# Antibody design against a Rap1a immunity protein domain

The starting design is an antibody Fv directed at a Rap1a immunity protein domain-containing protein from Pseudomonadota.

Target: MKQVIGAATGLLISCSLVIAQEPPPHPILTKEQFLSYSAGAIVAGMYCEKLELNGDFFAGYEYGTGISPSLDPYFRSEMKRLEKEAKGDLKSYCSLARLMFYKANKPKPLVAPLLIDKP

Starting design: VH: QVQLVQSGAEVKKPGASVKVSCKASGYTFAYYYISWVRQAPGQGLEWMGWINTHSGNTNYAQKLQGRVTMTTDTSTSTAYMELRSLRSDDTAVYYCARIFSMSLPFLDLWGRGTLVTVSS VL: DIQMTQSPSSVSASVGDRVTITCRASQGDNFMLAWYQQKPGKAPKLLIYAASRLASGVPSRFSGSGSGTDFTLTISSLQPEDFATYYCQQEYNGVLTFGGGTKVEIK

Folding the sequences together gives this model.
């Protein structure tokens, strides 16, 4: 594997916990994991080429879970941590974020369809 | 069409109240917060507060605490902002706007604005 | 409360000029910065979100950059339709805060 995982290490913590299109809070997924995944996808949408945020999923997901990430200071700290990781090794970060969040992945993204193709 | 349609202009006297409506169409109203923003003539944008259209929970700008009430009617996909004890410096255009998401709290859809004039 | 310092308050420029507007937040670690364009008599329009992402339909001559406390909106080659007032905005703990605005005027 040519990609160094260092910059994307924070995204790997819960890769084994695959969440479908409407991931509610579950016993195996903490609120913090949900906030971290949301932050991770947003950072990928900020820095990764050809990827855009799936806004409809964010709004529906927040509605379904009742979680409002911007009201939680953990979300803000995760945004900061993950931006630093992305800037440290963008290629590895974007490859992992695509695996985890890209809607058109077959059969599905590993976590949730938080990213789509940029038009 | 995805849009926010606001009620018409109003003229009020000091001490009165005003209630501005904002009807959403073309999207799932309950999924998005609505924010209210006002702009006095020749001045910048001033955030007034937001409402969670599903729960009814609100967050008001500190300056307006006690004078503002934001509500919704989900059956008509309509948000309301009421400002009480009006003063002449409340003369402004009042906008409603949709918050894109609480993960990305920016205003991606705006109403045309409602002019409220408070005559002194 | 977060304060947003936007500069300059106005700029006179000609078609084709490069225009740069800055916004400084009182809090570091801000990622939720947006830029809005407002023409006279019209509602604001979202230009840029998450500091650097163009909103749908926004021309590529607009760009945003920055992180932490310092953010920049750049118009690479000013067009007649770009004469407007520009606002930055961020969110912190559920509070939305706008910059004071920058009016871009014909020289």
């Amino acid at each position: 594997m040519k990609q160094v995982i260092g910059a994307a290490t924070g995204l790997l913590i819960s890769c084994s916990l695959v969440i479908a299109q409407e991931p509610p809070p579950h016993p195996i997924l903490t609120k913090e994991q949900f906030l971290s995944y949301s932050a991770g996808a947003i950072v990928a949408g900020m820095y990764c080429e050809k990827l855009e945020l799936n806004g409809d999923f964010f709004a529906g997901y927040e509605y379904g879970t009742g979680i409002s990430p911007s009201l939680d200071p953990y979300f803000r700290s995760e945004m900061k941590r993950l931006e630093k990781e992305a800037k440290g090794d963008l290629k590895s970060y974007c490859s992992l974020a695509r695996l985890m969040f890209y809607k058109a992945n077959k059969p599905k993204p590993l976590v949730a369809p938080l990213l789509i193709d940029k038009p | 069409q995805v849009q926010l349609v606001q009620s018409g202009a109003e003229v009020k006297k000091p001490g009165a109240s005003v209630k501005v409506s904002c009807k959403a169409s073309g999207y799932t109203f309950a999924y998005y917060y609505i924010s209210w923003v006002r702009q006095a003539p020749g001045q910048g944008l001033e955030w007034m507060g937001w409402i969670n259209t599903h729960s009814g929970n609100t967050n008001y700008a500190q300056k307006l605490q006690g004078r503002v009430t934001m509500t919704t009617d989900t059956s008509t996909s309509t948000a309301y902002m009421e400002l009480r004890s009006l003063r002449s410096d409340d003369t402004a255009v009042y906008y409603c706007a949709r918050i894109f998401s609480m993960s990305l709290p920016f205003l991606d859809l705006w109403g045309r604005g409602t002019l409220v004039t408070v005559s002194s | 409360d977060i304060q947003m310092t936007q500069s300059p308050s106005s700029v006179s420029a000609s078609v084709g000029d490069r225009v740069t507007i800055t916004c400084r937040a009182s809090q570091g670690d801000n990622f939720m910065l947006a830029w809005y364009q407002q023409k006279p008599g019209k509602a604001p329009k979202l230009l840029i979100y998450a500091a650097s992402r163009l909103a749908s339909g926004v021309p590529s001559r607009f760009s945003g950059s920055g992180s932490g406390t310092d953010f920049t909106l750049t118009i690479s080659s000013l067009q007649p339709e770009d004469f407007a007032t520009y606002y930055c905005q961020q969110e912190y703990n559920g509070v939305l805060t706008f910059g004071g605005g920058t009016k871009v005027e014909i020289k």

The heavy chain sits against the target helix bearing Phe58, Glu62 and Tyr63 and the loop around Pro69. The light chain covers target Met46 and the helix running from Phe75 to Glu83. Numbering is sequential along each chain, not by antibody convention. All structures and binding changes here are computed predictions, not observations. Each step modifies the best design so far, the incumbent, and is compared with it.

## 1. CDR-H3

Heavy-chain p.Ser101Ala/p.Ser103Tyr replaces two serines. Ser101 grazes target Phe58 and Glu62, while Ser103 hydrogen-bonds to Glu62 and rests against Phe58 and Pro69. The pair is predicted to destabilize the complex severely. No reliable pose emerges, and neither replacement can be blamed alone.

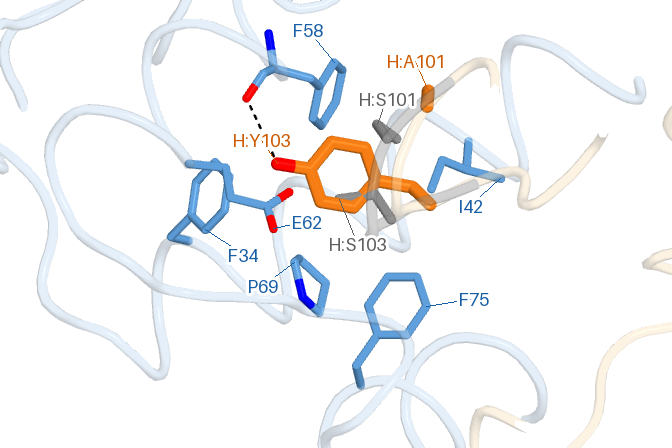
Heavy-chain p.Ser101Ala/p.Ser103Tyr near target Phe58, Glu62 and Pro69, with old side chains gray, new ones orange and target residues blue. In every panel, a dashed line is a polar contact in that particular model; some don't hold up in repeat predictions, and the text doesn't count them.

## 2. CDR-H1 and CDR-H3

Heavy-chain p.Tyr32His/p.Phe100Trp/p.Ser103Tyr changes Ser103 again, along with the rings touching target Ala59 and Gly55, respectively. This combination is predicted to boost binding and becomes the incumbent.

Tyr103 nestles among target Phe34, Leu35, Ser38, Phe58, Glu62 and Pro69 and hydrogen-bonds to the Ile67 backbone. Trp100 bonds to the Gly55 backbone and extends over Asp56 and Ala59, which His32 only brushes. Heavy-chain Tyr33 switches its hydrogen bond from target Ser68 to Glu62. Larger rings with polar anchors plausibly help, though the credit cannot be divided.

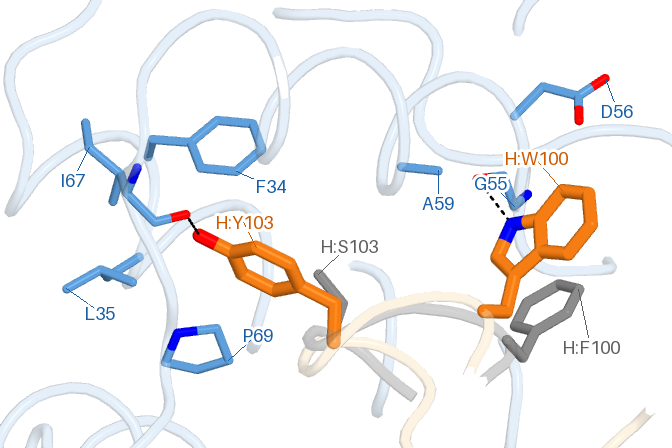
Heavy-chain p.Phe100Trp/p.Ser103Tyr near target Phe34, Gly55 and Ile67, with the old binder overlaid on the new pose.

## 3. CDR-H3 and CDR-L2

Heavy-chain p.Phe106Val accompanies light-chain p.Arg53Lys. Phe106 has no lasting target contact, while Arg53 hydrogen-bonds to the backbone of target Gly45 and Leu51. Together they are predicted to stabilize the complex, and both carry forward.

Lys53 keeps those bonds and adds a salt bridge to target Glu52, while staying near the like-charged Lys118. The bridge is a likely contributor, but Val106, still off the interface, could act indirectly.

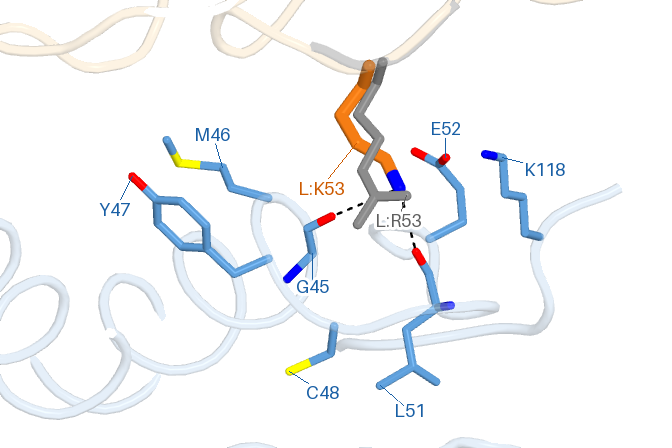
Light-chain p.Arg53Lys beside target Gly45, Leu51, Glu52 and Lys118.

## 4. CDR-H1 and CDR-L3

Heavy-chain p.Tyr33Phe joins light-chain p.Tyr92Met/p.Asn93His. Tyr33 hydrogen-bonds to target Glu62; Tyr92 lies against target Arg76, and Asn93 bonds to it. The variant is predicted to diminish binding.

Phe33 and Met92 keep their packing, but both hydrogen bonds disappear. That loss may outweigh the salt bridge light-chain Glu91 gains with Arg76.

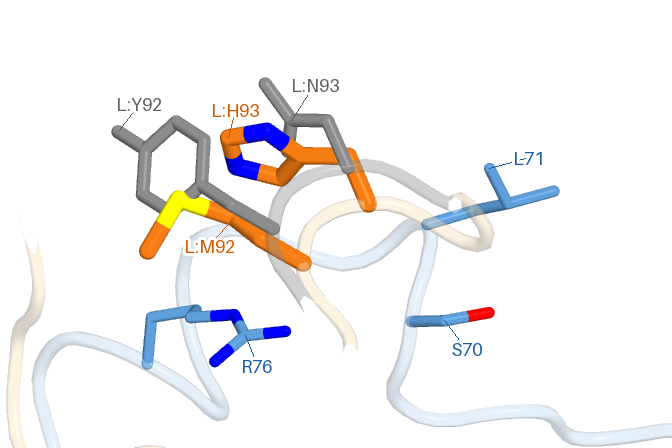
Light-chain p.Tyr92Met/p.Asn93His near target Ser70, Leu71 and Arg76.

## 5. CDR-H2

Heavy-chain p.His54Tyr enlarges a ring that leans on target Tyr63. This single replacement is predicted to destabilize the complex sharply. No dependable pose remains; the site may favor histidine's compact, polar ring.

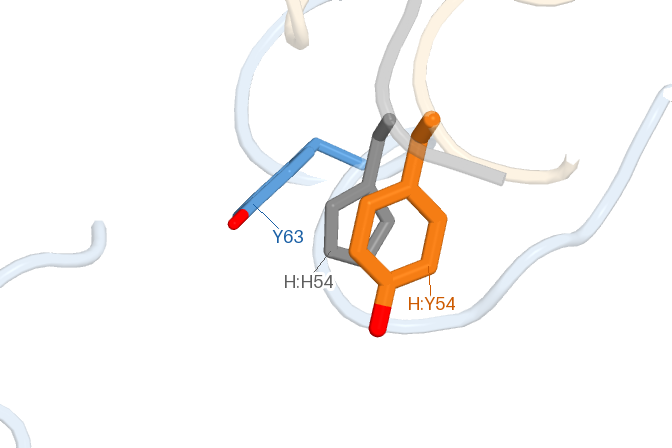
Heavy-chain p.His54Tyr beside target Tyr63.

## 6. CDR-H1 and CDR-L1

Heavy-chain p.Tyr33Lys is combined with light-chain p.Asp29Glu/p.Phe31Gln. Tyr33 bonds to target Glu62, Asp29 pairs with Lys80, and Phe31 covers Met46, Met79, Lys80 and Glu83. Binding is predicted to diminish greatly. The pose is uncertain, but trading two rings for flexible polar chains probably sacrifices packing.

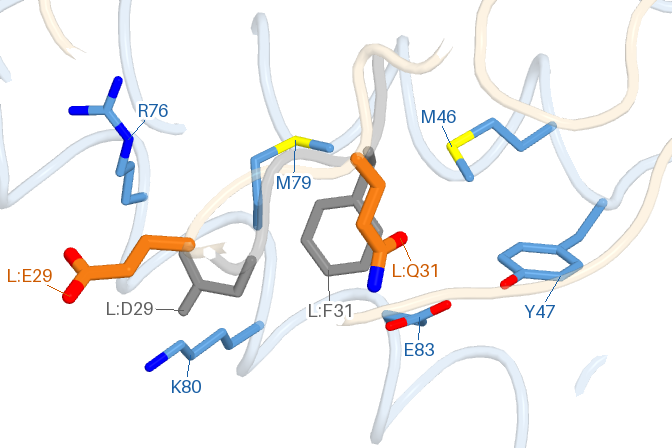
Light-chain p.Asp29Glu/p.Phe31Gln near target Met79, Lys80 and Glu83, overlaid on the earlier pose.

## 7. CDR-H3, CDR-L1 and CDR-L2

Heavy-chain p.Tyr103Asp comes with light-chain p.Phe31Leu/p.Ser52Ile. Tyr103 occupies the pocket by target Phe58, Phe31 covers the Met79 patch, and Ser52 skims Met46. The prediction is a heavily destabilized complex, with no trustworthy pose. A carboxylate in a largely nonpolar pocket beside target Glu62 is one plausible cause.

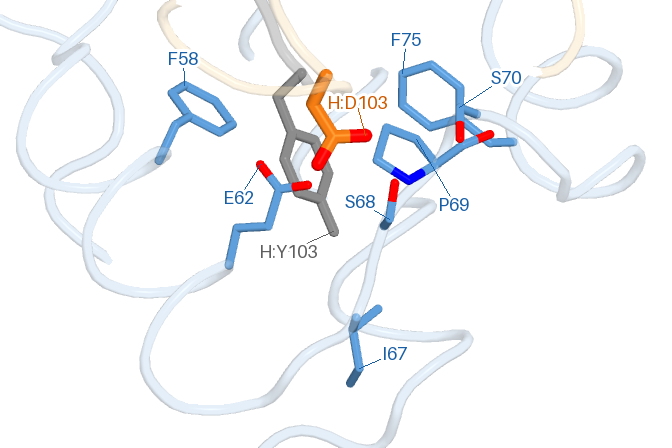
Heavy-chain p.Tyr103Asp near target Phe58, Glu62 and Pro69, overlaid on the earlier pose.

## 8. CDR-H3 and CDR-L1

Heavy-chain p.Leu104Ala and light-chain p.Asp29Asn alter a contact with target Leu53 and a salt bridge to Lys80, respectively. They are predicted to diminish binding steeply.

Ala104 loses steady contact, Asn29 shifts to target Arg76, and light-chain Lys53 no longer pairs with Glu52. Lost nonpolar packing and lost charge pairing may both matter.

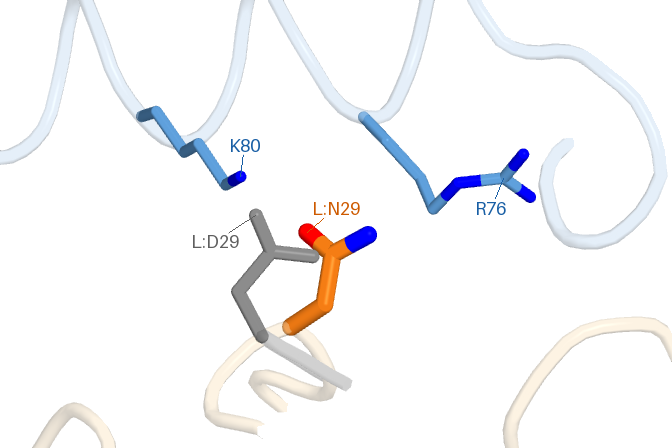
Light-chain p.Asp29Asn near target Arg76 and Lys80.

## 9. CDR-H1

Heavy-chain p.Tyr33Asp replaces the ring that touches and hydrogen-bonds to target Glu62. Alone, it is predicted to destabilize the complex drastically. No credible pose is found; aspartate presumably forfeits the ring's packing and repels the glutamate.

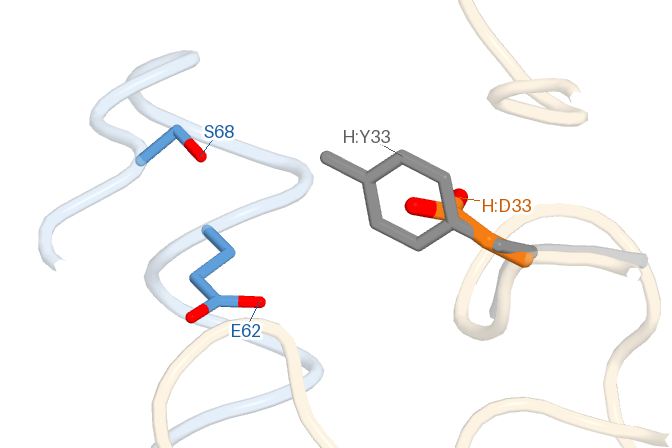
Heavy-chain p.Tyr33Asp near target Glu62 and Ser68.

## 10. CDR-L2

Light-chain p.Ala50Tyr enlarges a residue that scarcely reaches target Met46. The replacement is predicted to boost binding, giving a new incumbent.

Tyr50 spreads across target Ile42, Met46 and Leu53, apparently covering a hydrophobic patch too distant for alanine. Heavy-chain Leu104 gains contact with target Phe58, while light-chain Phe31 gives up Met46.

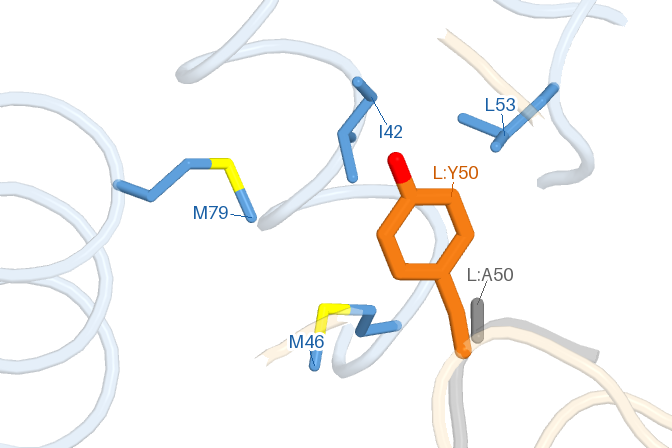
Light-chain p.Ala50Tyr among target Ile42, Met46 and Leu53.

## 11. CDR-H3, CDR-L1 and CDR-L2

Heavy-chain p.Trp100Tyr joins light-chain p.Phe31Asn/p.Lys53Gln. Trp100 bonds to target Gly55, Phe31 rests on the Met79 patch, and Lys53 bridges to Glu52. The trio is predicted to destabilize the complex profoundly. With no convincing pose, reduced ring area and the missing charge are both suspects.

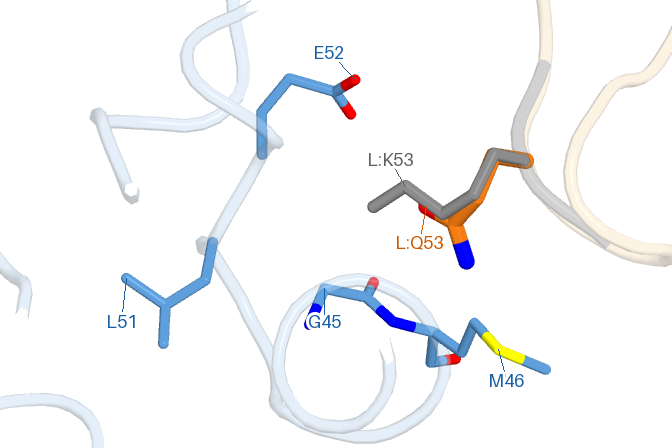
Light-chain p.Lys53Gln near target Gly45, Leu51 and Glu52, overlaid on the earlier pose.

## 12. CDR-H3

Heavy-chain p.Tyr103Leu changes the residue that reaches target Phe34 and Leu35 and bonds to Ile67. By itself, it is predicted to diminish binding strongly.

Leu103 retains target Ser38, Phe58 and Pro69 and adds Ile42 and Phe75, but loses Phe34, Leu35, Glu62 and the Ile67 bond. Neighboring heavy-chain Met102 also rearranges. Leucine may fit the pocket poorly, though the contacts alone do not establish why.

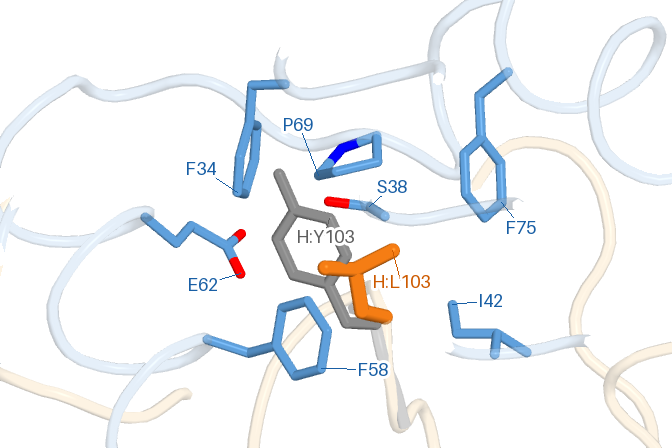
Heavy-chain p.Tyr103Leu among target Phe34, Ile42, Phe58 and Pro69.

## 13. CDR-H1, CDR-H3 and CDR-L3

Heavy-chain p.Ala30Val/p.Ser101Asn accompanies light-chain p.Tyr92Phe. Ala30 grazes target Tyr63, Ser101 touches Ala59, and Tyr92 lies against Arg76. A large destabilization of the complex is predicted.

Val30 meets Tyr63, Phe92 stays on Arg76, and Asn101 leaves Ala59 to touch target Glu62 and bond to the Phe58 backbone. These contacts do not explain the decline.

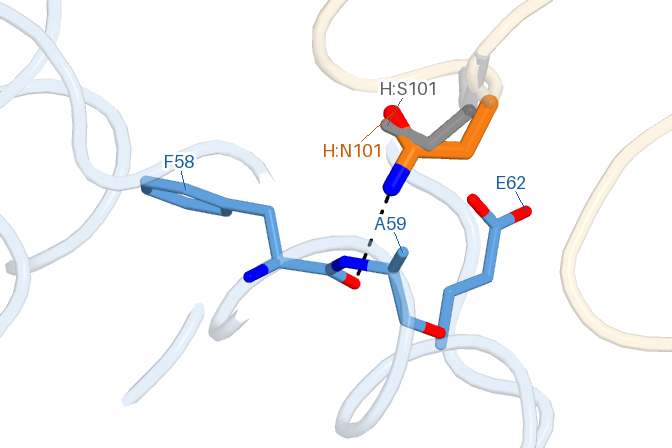
Heavy-chain p.Ser101Asn near target Phe58, Ala59 and Glu62.

## 14. CDR-H3 and CDR-L1

Heavy-chain p.Tyr103Val pairs with light-chain p.Asn30Val. Tyr103 fills its pocket, whereas Asn30 only brushes target Arg76. Binding is predicted to stay essentially unchanged, so the incumbent remains.

Val103 touches target Ile42, Phe58 and Pro69, and Val30 makes no lasting contact. Heavy-chain Ser101 and Tyr33 gain hydrogen bonds to target Glu62 and Ser68, respectively, and heavy-chain Trp50 reaches Leu71. These adjustments may compensate, so losing the ring cannot by itself explain step 12.

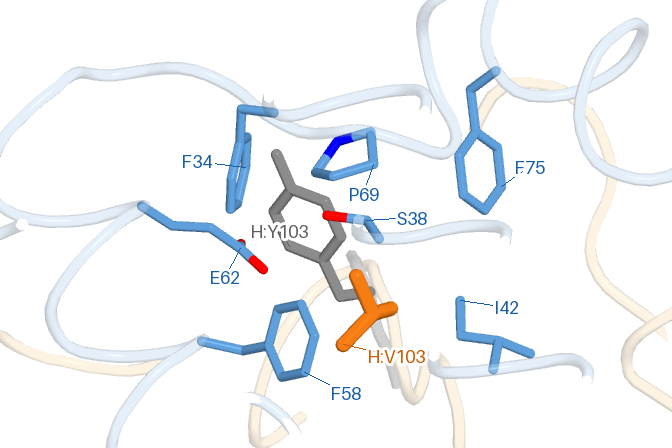
Heavy-chain p.Tyr103Val among target Ile42, Phe58 and Pro69.

## 15. CDR-H2 and CDR-L2

Heavy-chain p.His54Phe and light-chain p.Tyr50Asn replace the rings on target Tyr63 and the Met46 patch, respectively. They are predicted to destabilize the complex.

Phe54 still meets Tyr63, but Asn50 only skims its patch, and light-chain Lys53 loses its salt bridge. Thinner hydrophobic coverage is a likely factor, consistent with step 10, though Phe54 may contribute.

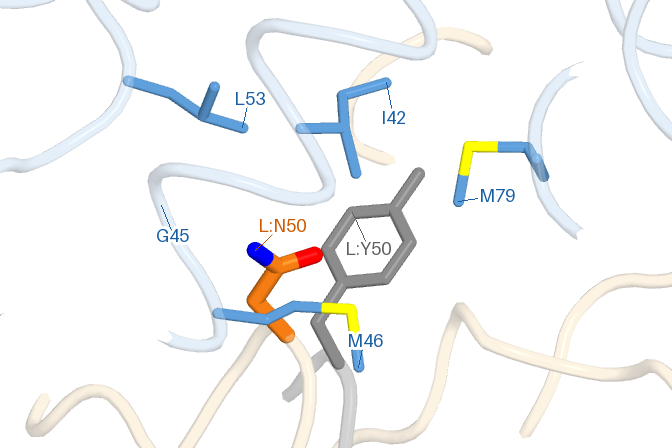
Light-chain p.Tyr50Asn near target Ile42, Met46 and Leu53.

## 16. CDR-H1 and light-chain framework

Heavy-chain p.Ala30Lys comes with light-chain p.Tyr49Phe. Ala30 grazes target Tyr63, and Tyr49 hydrogen-bonds to Glu52. The pair is predicted to diminish binding.

Lys30 lies against Tyr63, but Phe49 cannot make the hydrogen bond. Light-chain Lys53 loses Glu52 too, and heavy-chain Leu104 loses target Leu53 and Phe58. The hydroxyl may help organize this region.

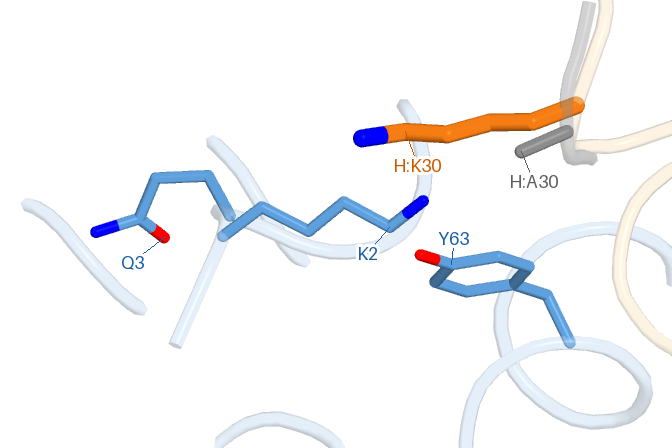
Heavy-chain p.Ala30Lys near target Lys2, Gln3 and Tyr63.

## The resulting design

The best design comes from step 10 and carries heavy-chain p.Tyr32His/p.Phe100Trp/p.Ser103Tyr/p.Phe106Val and light-chain p.Ala50Tyr/p.Arg53Lys. Its modelled interface is confident, and it is predicted to boost binding greatly over the start.

Final design: VH: QVQLVQSGAEVKKPGASVKVSCKASGYTFAYHYISWVRQAPGQGLEWMGWINTHSGNTNYAQKLQGRVTMTTDTSTSTAYMELRSLRSDDTAVYYCARIWSMYLPVLDLWGRGTLVTVSS VL: DIQMTQSPSSVSASVGDRVTITCRASQGDNFMLAWYQQKPGKAPKLLIYYASKLASGVPSRFSGSGSGTDFTLTISSLQPEDFATYYCQQEYNGVLTFGGGTKVEIK

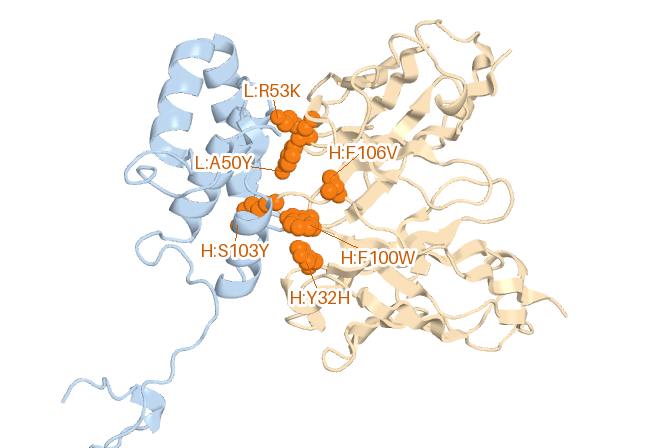
The final complex, with the target pale blue, the binder pale orange and side chains differing from the start as orange spheres.

## What the target wants

The predictions favor rings on nonpolar surfaces, with polar anchors alongside. On the heavy chain, that means Trp100 over target Gly55, Tyr103 in the pocket by Phe34 and Phe58, Tyr33 bonding to Glu62, and Leu104 against Leu53. Valine at 103 is tolerated in one combination. Histidine is preferred at 54, and the changes tried at 30 and 101 appear only in variants predicted to bind less well.

On the light chain, they favor Tyr50 over target Ile42, Met46 and Leu53, Phe31 on Met79, and Asp29 near Lys80. Target Glu52 appears best served by a hydroxyl from Tyr49 and a positive charge from Lys53. Several of these preferences rest on combined replacements.

The clearest things to avoid, each tested alone, are heavy-chain Asp33, Tyr54 and Leu103. More tentatively, the predictions discourage burying an acid near target Glu62 or swapping interface rings for polar, nonaromatic side chains.